A nanobody against a DUF4031 domain

A tryptophan on a helix, near a second one on a strand, marked the site on this target, a DUF4031 domain-containing protein from Propionibacteriales. Every structure and binding effect described here was predicted by computation, not measured.

Target sequence: MTVYVDDYRTEARVGHLTARWSHLMADSVAELVAFAGRLGLQPAWLQDKPGGVHFDVTDPTRTEAIRLGAVPIRCRSEEWRRVVDEARQQHSGPRRPRRYPVEPG

Starting nanobody: EVQLVESGGGLVQPGGSLRLSCTASGMIIQYQLMGWYRQAPGNQRELAATITLDGSTNYADSVKGRFTISRDKNTVYLQMNSLKPEDTAVYYCHLAVLYNPRSAEDYWGQGTQVTVSS

Backbone model:
């Protein structure tokens, strides 16, 4: 049972609000949702997308996730690719054909 | 579920002071913005003050220099000094919670009455 958080840390703006975002992923959806609940994330915020099942987390949430035992992984590393491939397999809907490259979330 | 509990309203004479507080219940690790809006009778709700997680503040021109917003974890405070009759309104606590890079959710308190009159 393992939960992972990447180092994407990319800025996005929602209205006048700005935060840096990374991806929280796990070996299974059940593990992901349970861990996210310990962070105060709501189940409805889960991103069930063809690019991989994940939660989006801000920098402070990423820090807390690591403190709670999430494994930090580097974007574009071999570890990250394996985790993203597993997260993609968790997607419950039909896979959308893609043009490469595709980012998670 | 996120709930906002406001306190500190009341009746005060012109030139007086009040301190409002608002506590957000629950674990709110990803929220970005808390603040206060106010609504006088017959008017639309308007911004009074906001504060971000990193402490950046924003004030409506009508309250600058008289109101100070501050926060301590999940509690936000509005210190209102040099109060004027035109500050009479229902003051609403506001919380914006960010849950992904494209969406936020807004929560509102039930409001607390501030009345400034002789």
């Amino acid at each position: 049972m393992t939960v992972y958080v990447d180092d994407y840390r990319t800025e996005a703006r929602v209205g006048h609000l700005t935060a840096r975002w990374s991806h929280l992923m796990a070996d299974s959806v059940a593990e992901l949702v349970a861990f996210a609940g310990r962070l105060g994330l709501q189940p409805a915020w889960l991103q069930d997308k063809p690019g991989g099942v994940h939660f989006d987390v801000t920098d402070p949430t990423r820090t807390e996730a690591i403190r709670l035992g999430a494994v930090p992984i580097r974007c574009r590393s071999e570890e990250w690719r394996r985790v993203v491939d597993e997260a993609r397999q968790q997607h419950s809907g039909p896979r959308r054909p893609r043009r490469y490259p595709v980012e998670p979330g | 579920e996120v709930q906002l509990v406001e306190s500190g309203g009341g009746l005060v004479q012109p030139g007086g002071s009040l301190r409002l507080s608002c506590t957000a219940s629950g674990m709110i690790i990803q929220y970005q913005l808390m603040g206060w809006y106010r609504q006088a009778p017959g008017n639309q709700r308007e911004l009074a003050a906001t504060i971000t997680l990193d402490g950046s503040t924003n004030y409506a021109d009508s309250v600058k220099g008289r109101f100070t917003i501050s926060r301590d974890k999940n509690t936000v405070y509005l210190q209102m000094n040099s109060l004027k009759p035109e500050d009479t309104a229902v003051y609403y606590c506001h919380l914006a919670v960010l849950y992904n890079p494209r969406s936020a959710e807004d929560y509102w308190g039930q409001g607390t009455q501030v009345t400034v009159s002789s």

The helix tryptophan was Trp45 and the strand tryptophan Trp21. Numbering is sequential along each chain, not an antibody scheme. All mutations were in the nanobody, where positions 27–33 fell in CDR1, 52 in CDR2 and 96–107 in CDR3.

Step 1. The mutations p.Tyr99Thr and p.Glu105Ala replaced a tyrosine resting on target Trp45 and a glutamate with no steady partner. The modelled interface improved, making this the current lead. Thr99 kept the Trp45 contact and Ala105 grazed the same ring. Less bulk or less charge beside the indole may have helped, but the two were not separated.

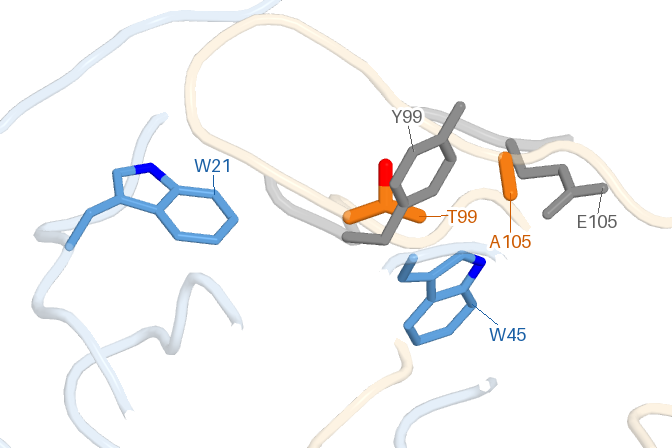
Mutations p.Tyr99Thr and p.Glu105Ala near target Trp21 and Trp45, with old side chains gray, new ones orange and target residues blue. Here and below, any dashes link polar atoms that lie close in one sampled model; the text counts only contacts that most of the models share.

Step 2. Gln32 lay against target Leu17 and Ala104 brushed target Val14 before p.Gln32Leu and p.Ala104Arg. Predicted binding was about the same, and the current lead stayed. Leu32 still met Leu17, while Arg104 sat more fully on Val14, presumably through its aliphatic stem, with no net benefit.

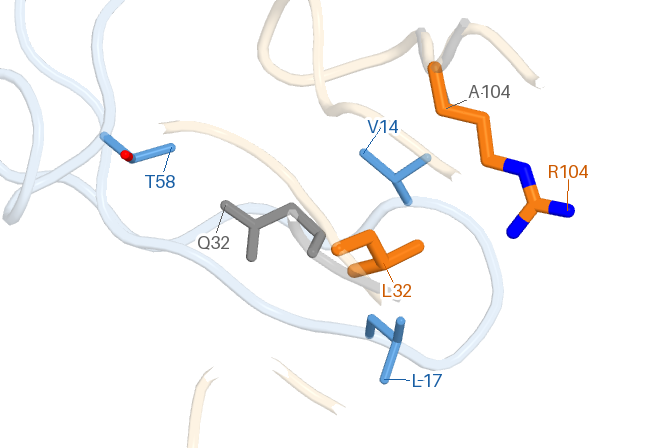
Mutations p.Gln32Leu and p.Ala104Arg with target Val14, Leu17 and Thr58.

Step 3. With p.Gln30Leu and p.Asn100Val, hydrophobic residues replaced a glutamine that touched target Leu41 and hydrogen-bonded to Thr61, and an asparagine against target Asp56. The model found binding about as likely, so neither was kept. Leu30 met target Gly40 and Leu41, and Val100 met Gln47 and Asp56. Added packing may have offset the lost hydrogen bond.

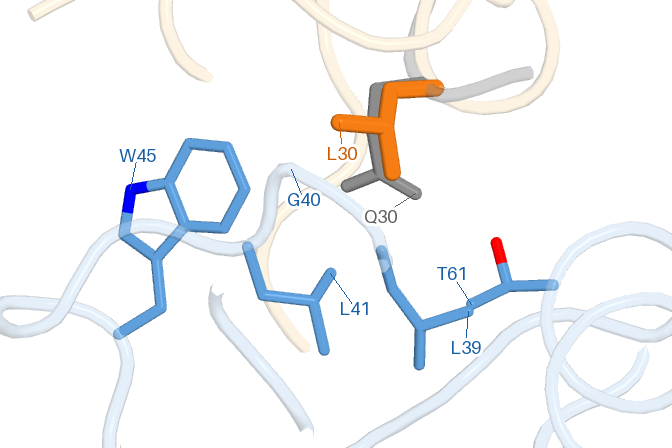
Mutation p.Gln30Leu with target Gly40, Leu41 and Thr61.

Step 4. Four mutations came together: p.Leu33Ser, p.Asn100Gly, p.Ala104Arg and p.Ala105Pro. Leu33 had contacted target Leu17 and Asn100 target Asp56, while the alanines skimmed Val14 and Trp45. This variant was expected to be a weaker binder and was dropped. Arg104 reached target Val14 and Leu17, but Ser33 and Gly100 made only faint contact and Pro105 none that lasted. Lost packing or an altered loop shape could explain the decline.

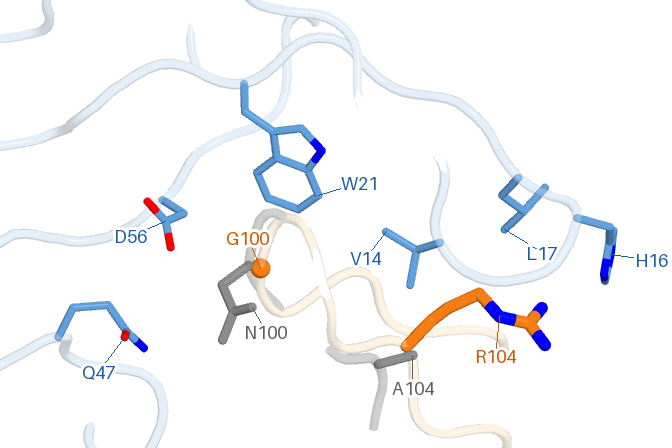
Mutations p.Asn100Gly and p.Ala104Arg with target Val14, Leu17 and Asp56.

Step 5. Next, p.Gln30Trp and p.Ala104Met enlarged the glutamine at target Leu41 and Thr61 and the alanine near target Val14. The modelled interface held about level, leaving the current lead in place. Met104 settled against Val14, whereas Trp30 found no stable partner, so a gain and a loss may have cancelled.

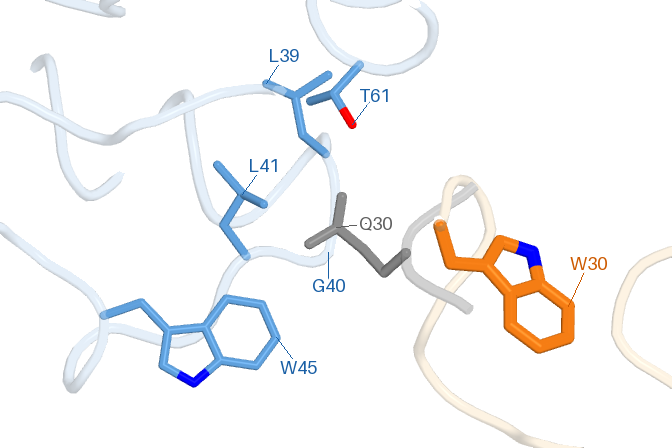
Mutation p.Gln30Trp with target Leu41, Trp45 and Thr61.

Step 6. The pair p.Ile29Met and p.Leu98Gln altered an isoleucine against target Thr61 and Glu64 and a leucine among target Val14, Leu17 and Trp21. Expected binding hardly changed, and neither was carried forward. Met29 met target Pro60. Gln98 retained the leucine's partners and hydrogen-bonded to the target backbone at Ala12, Thr18 and Ala19, which perhaps just repaid the cost of burying an amide.

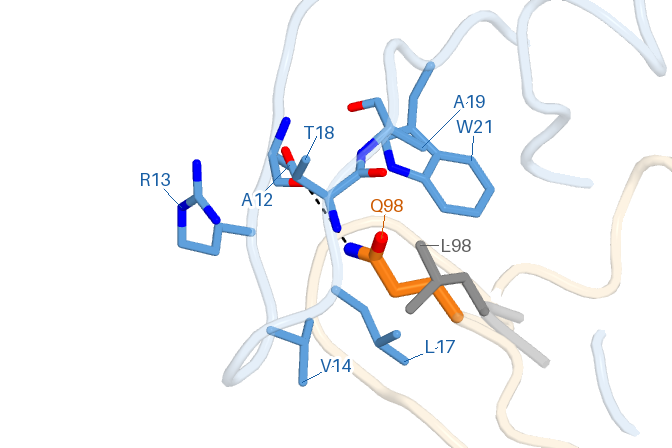
Mutation p.Leu98Gln with target Ala12, Val14, Thr18, Ala19 and Trp21.

Step 7. Both p.Ile29Val and p.Thr99Ser removed a methyl group, from residues touching target Thr61 and Glu64, and target Trp45, respectively. By the model, binding was about as likely as for the current lead, which remained. Val29 lay among target Gly40, Leu41, Trp45 and Thr61, and Ser99 stayed on Trp45. Both positions appeared to tolerate slight trimming.

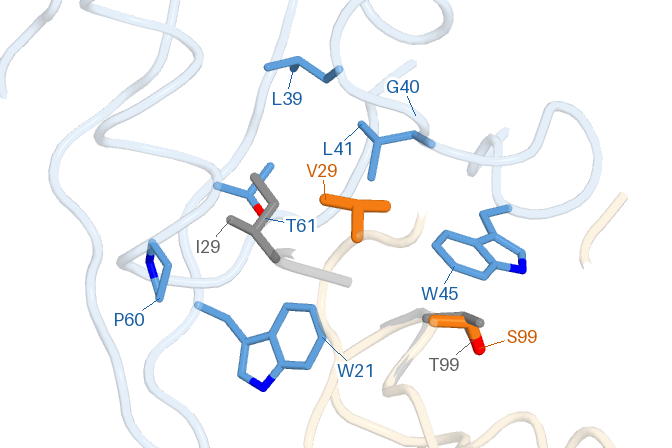
Mutations p.Ile29Val and p.Thr99Ser with target Leu41, Trp45 and Thr61.

Step 8. Leu33, against target Leu17, and Pro101, against target Trp21 and Asp56, underwent p.Leu33Ile and p.Pro101Leu. The modelled interface deteriorated, and the pair was discarded. Ile33 preserved its contact, while Leu101 touched target Ala12, Trp21 and Gly105 but left Asp56. Proline's compact ring may have fitted better and steadied the loop.

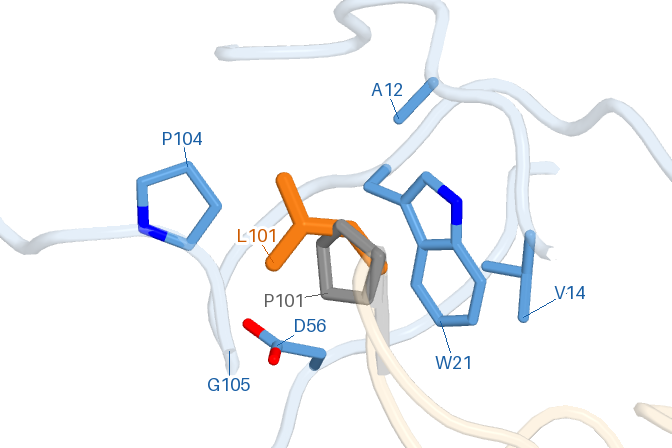
Mutation p.Pro101Leu with target Ala12, Trp21, Asp56 and Gly105.

Step 9. The mutations p.Leu98Val and p.Pro101Phe changed two residues on target Trp21; the leucine also touched Val14 and Leu17, and the proline Asp56. The result was expected to be a far weaker binder and was set aside. Val98 no longer reached target Leu17, and Phe101 kept only Trp21. A shorter side chain beside a bulkier one probably spoiled the fit.

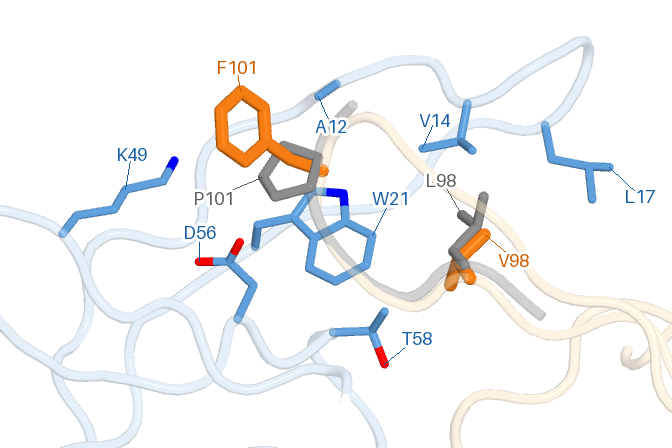
Mutations p.Pro101Phe and p.Leu98Val with target Leu17, Trp21 and Asp56.

Step 10. This step combined p.Tyr31Leu, p.Thr52Ser, p.Asn100Thr and p.Ala104Arg. Tyr31 and Thr52 had no steady partners, Asn100 touched target Asp56, and Ala104 grazed target Val14. The design was more likely to bind, by the model, and became the current lead. Leu31 and Ser52 remained unengaged, Thr100 added target Gln47, and Arg104 rested on Val14. Nanobody Ile29 gained target Gly40, Leu41 and Trp45 while leaving Glu64. That shift may have helped, but no single mutation could be credited.

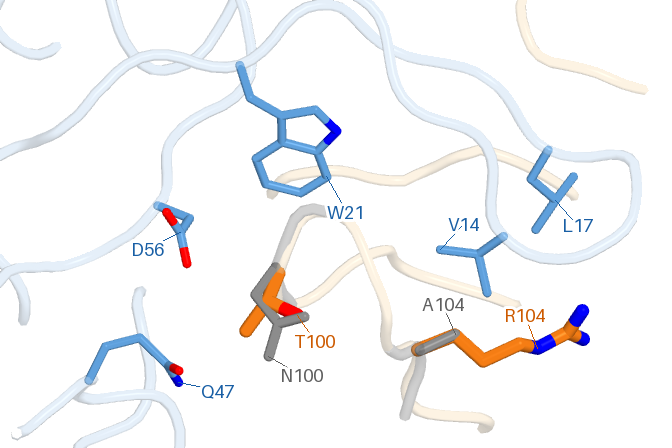
Mutations p.Asn100Thr and p.Ala104Arg with target Val14, Gln47 and Asp56.

Step 11. Then came p.Ile29Phe, p.Leu33Pro, p.Thr99Asp and p.Ala105Val. Ile29 had sat among target Gly40, Leu41, Trp45 and Thr61, Leu33 on Leu17 and Thr99 on Trp45; Ala105 had no steady contact. A weaker binder was predicted, so the current lead stood. Phe29 merely brushed target Leu39, and nanobody Gln30 lost a backbone hydrogen bond to target Thr58. Pro33 and Asp99 kept their partners, and Val105 skimmed Trp45. The phenyl ring may have been too large, though the proline or the new charge could also have hurt.

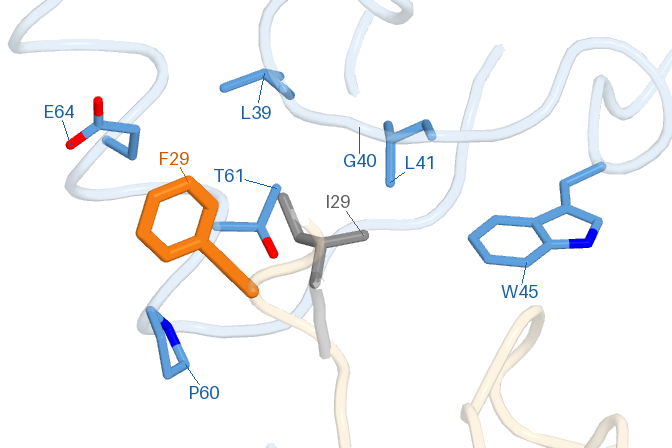
Mutation p.Ile29Phe with target Leu39, Leu41, Trp45 and Thr61.

Step 12. Here p.Ala96Val enlarged a residue grazing target Leu17, and p.Thr100Asn restored asparagine where threonine had touched target Gln47 and Asp56. The modelled interface improved, and both entered the current lead. Val96 still only grazed Leu17, and Asn100 contacted Asp56 alone. The contacts did not explain the gain.

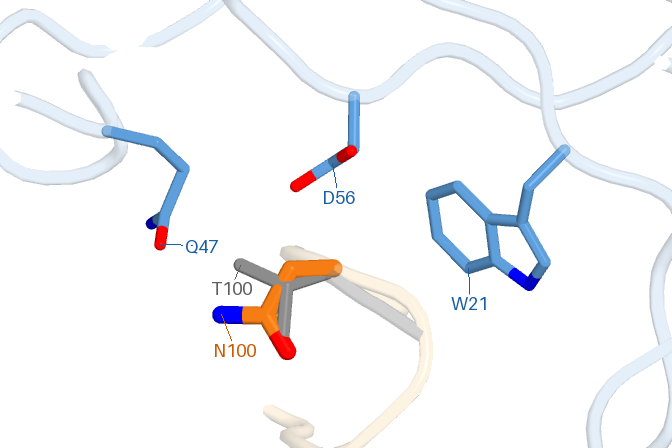
Mutation p.Thr100Asn with target Trp21, Gln47 and Asp56.

Step 13. The mutation p.Gln32Gly removed a side chain lightly touching target Leu17, Thr18 and Thr58, while p.Thr99Tyr returned tyrosine to the position on target Trp45. Binding became less likely, by the model, and neither was retained. Gly32 only brushed Leu17 and Tyr99 met Trp45, but nanobody Leu98 lost target Leu17, and nanobody Met27 lost Arg38 and Leu39. Together with step 1, this suggested that a small residue suited position 99, although glycine may have loosened CDR1.

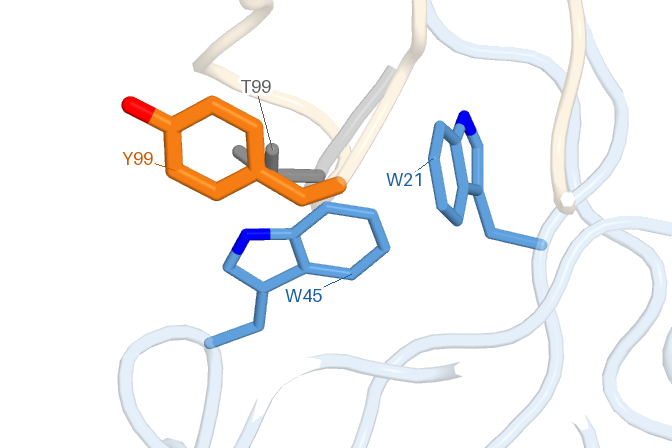
Mutation p.Thr99Tyr with target Trp21 and Trp45.

Step 14. Before p.Gln30Leu and p.Arg104Trp, Gln30 lay against target Val57, Thr58 and Thr61, hydrogen-bonding to Thr61 and the Thr58 backbone, and Arg104 touched target Val14. The variant was expected to bind more weakly and was dropped. Trp104 stayed on Val14, while Leu30 moved to target Gly40, Leu41, Trp45 and Thr61 without either bond. Leucine had been tolerated in step 3, when there was just one bond to lose, so the glutamine may have mattered more by now.

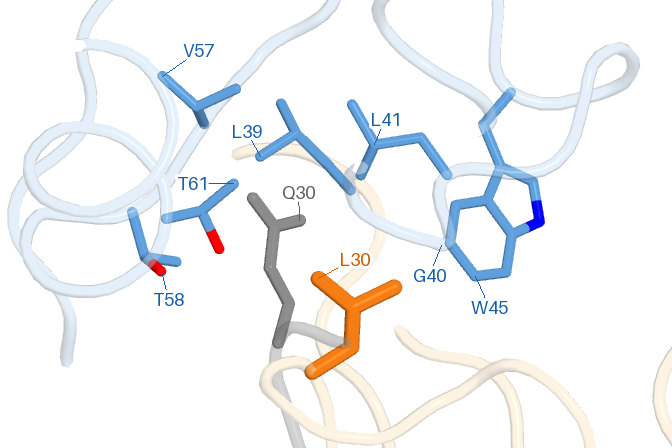
Mutation p.Gln30Leu with target Leu41, Trp45, Thr58 and Thr61.

Step 15. Tyrosines were introduced by p.Gln30Tyr and p.Ser103Tyr, replacing that hydrogen-bonded glutamine and a serine skimming target Val14. The modelled interface deteriorated, and the current lead was unchanged. Tyr30 touched only target Thr61, Tyr103 still just skimmed Val14, and nanobody Ile29 lost target Leu41, Trp45 and Thr61. The ring at position 30 probably displaced its neighbour as well as forfeiting the bonds.

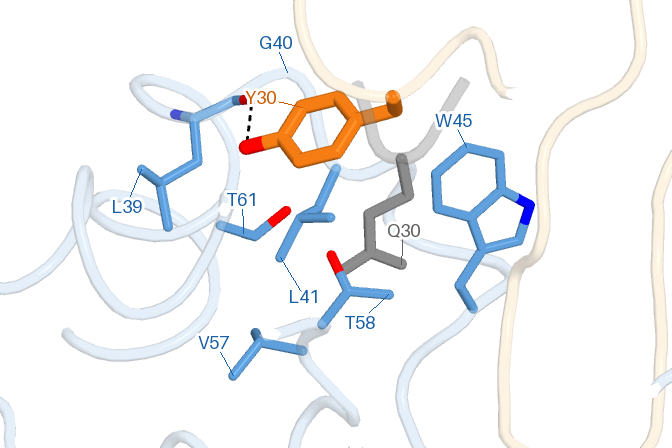
Mutation p.Gln30Tyr with target Val57, Thr58 and Thr61.

Step 16. CDR3 received p.Leu98Trp, p.Thr99Met, p.Asn100Tyr and p.Tyr107Val. Leu98 had touched target Val14, Leu17 and Trp21, Thr99 target Trp45 and Asn100 target Asp56, with Tyr107 grazing Trp45. This design was far less likely to bind, by the model, and was discarded. It could not be placed reliably on the target, so its contacts were unknown. Three consecutive enlargements plausibly overcrowded the site.

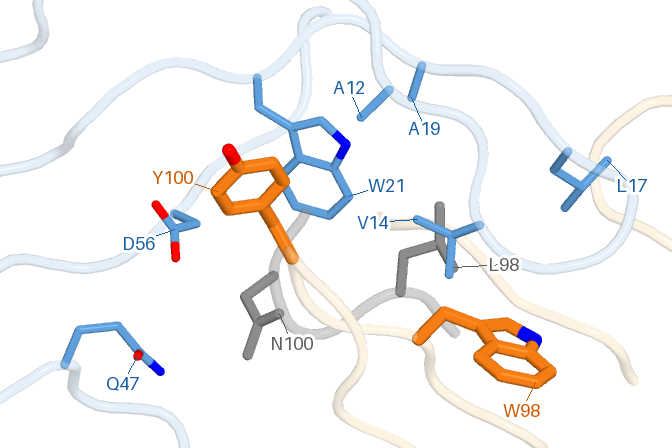
Mutations p.Leu98Trp and p.Asn100Tyr with target Val14, Leu17, Trp21 and Asp56.

The best design was that of step 12, carrying p.Tyr31Leu, p.Thr52Ser, p.Ala96Val, p.Tyr99Thr, p.Ala104Arg and p.Glu105Ala. It was expected to be a far stronger binder than the start, although confidence in its predicted interface was moderate.

Final nanobody: EVQLVESGGGLVQPGGSLRLSCTASGMIIQLQLMGWYRQAPGNQRELAATISLDGSTNYADSVKGRFTISRDKNTVYLQMNSLKPEDTAVYYCHLVVLTNPRSRADYWGQGTQVTVSS

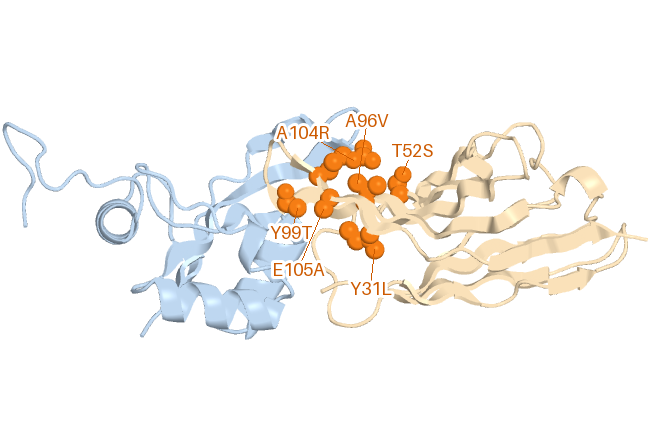
The final complex, with the target pale blue, the nanobody pale orange and side chains differing from the start as orange spheres.

The predictions favored compact CDR3 residues around the target's two tryptophans: Val97 and a small, uncharged residue at 99 against Trp45, and Pro101 against Trp21 and Asp56. Position 98 suited leucine, or the similarly sized glutamine, spanning target Val14, Leu17 and Trp21. Nanobody Asn100 beside target Asp56 and Arg104 on target Val14 completed the loop, though neither was shown to be essential. In CDR1, the predictions favored a branched aliphatic residue at 29 near target Leu41 and Trp45, and Gln30 hydrogen-bonded to target Thr58 and Thr61, with Met27 lying along target Arg38 to Gly40. Nanobody Arg102 remained near the like-charged target Lys49, a possible liability that was never mutated.

The changes to avoid, all inferred from combined mutations, were replacing Pro101, shortening Leu98, removing the Gln30 amide once it made both bonds, and placing aromatic rings at position 29 or anywhere from 98 to 101.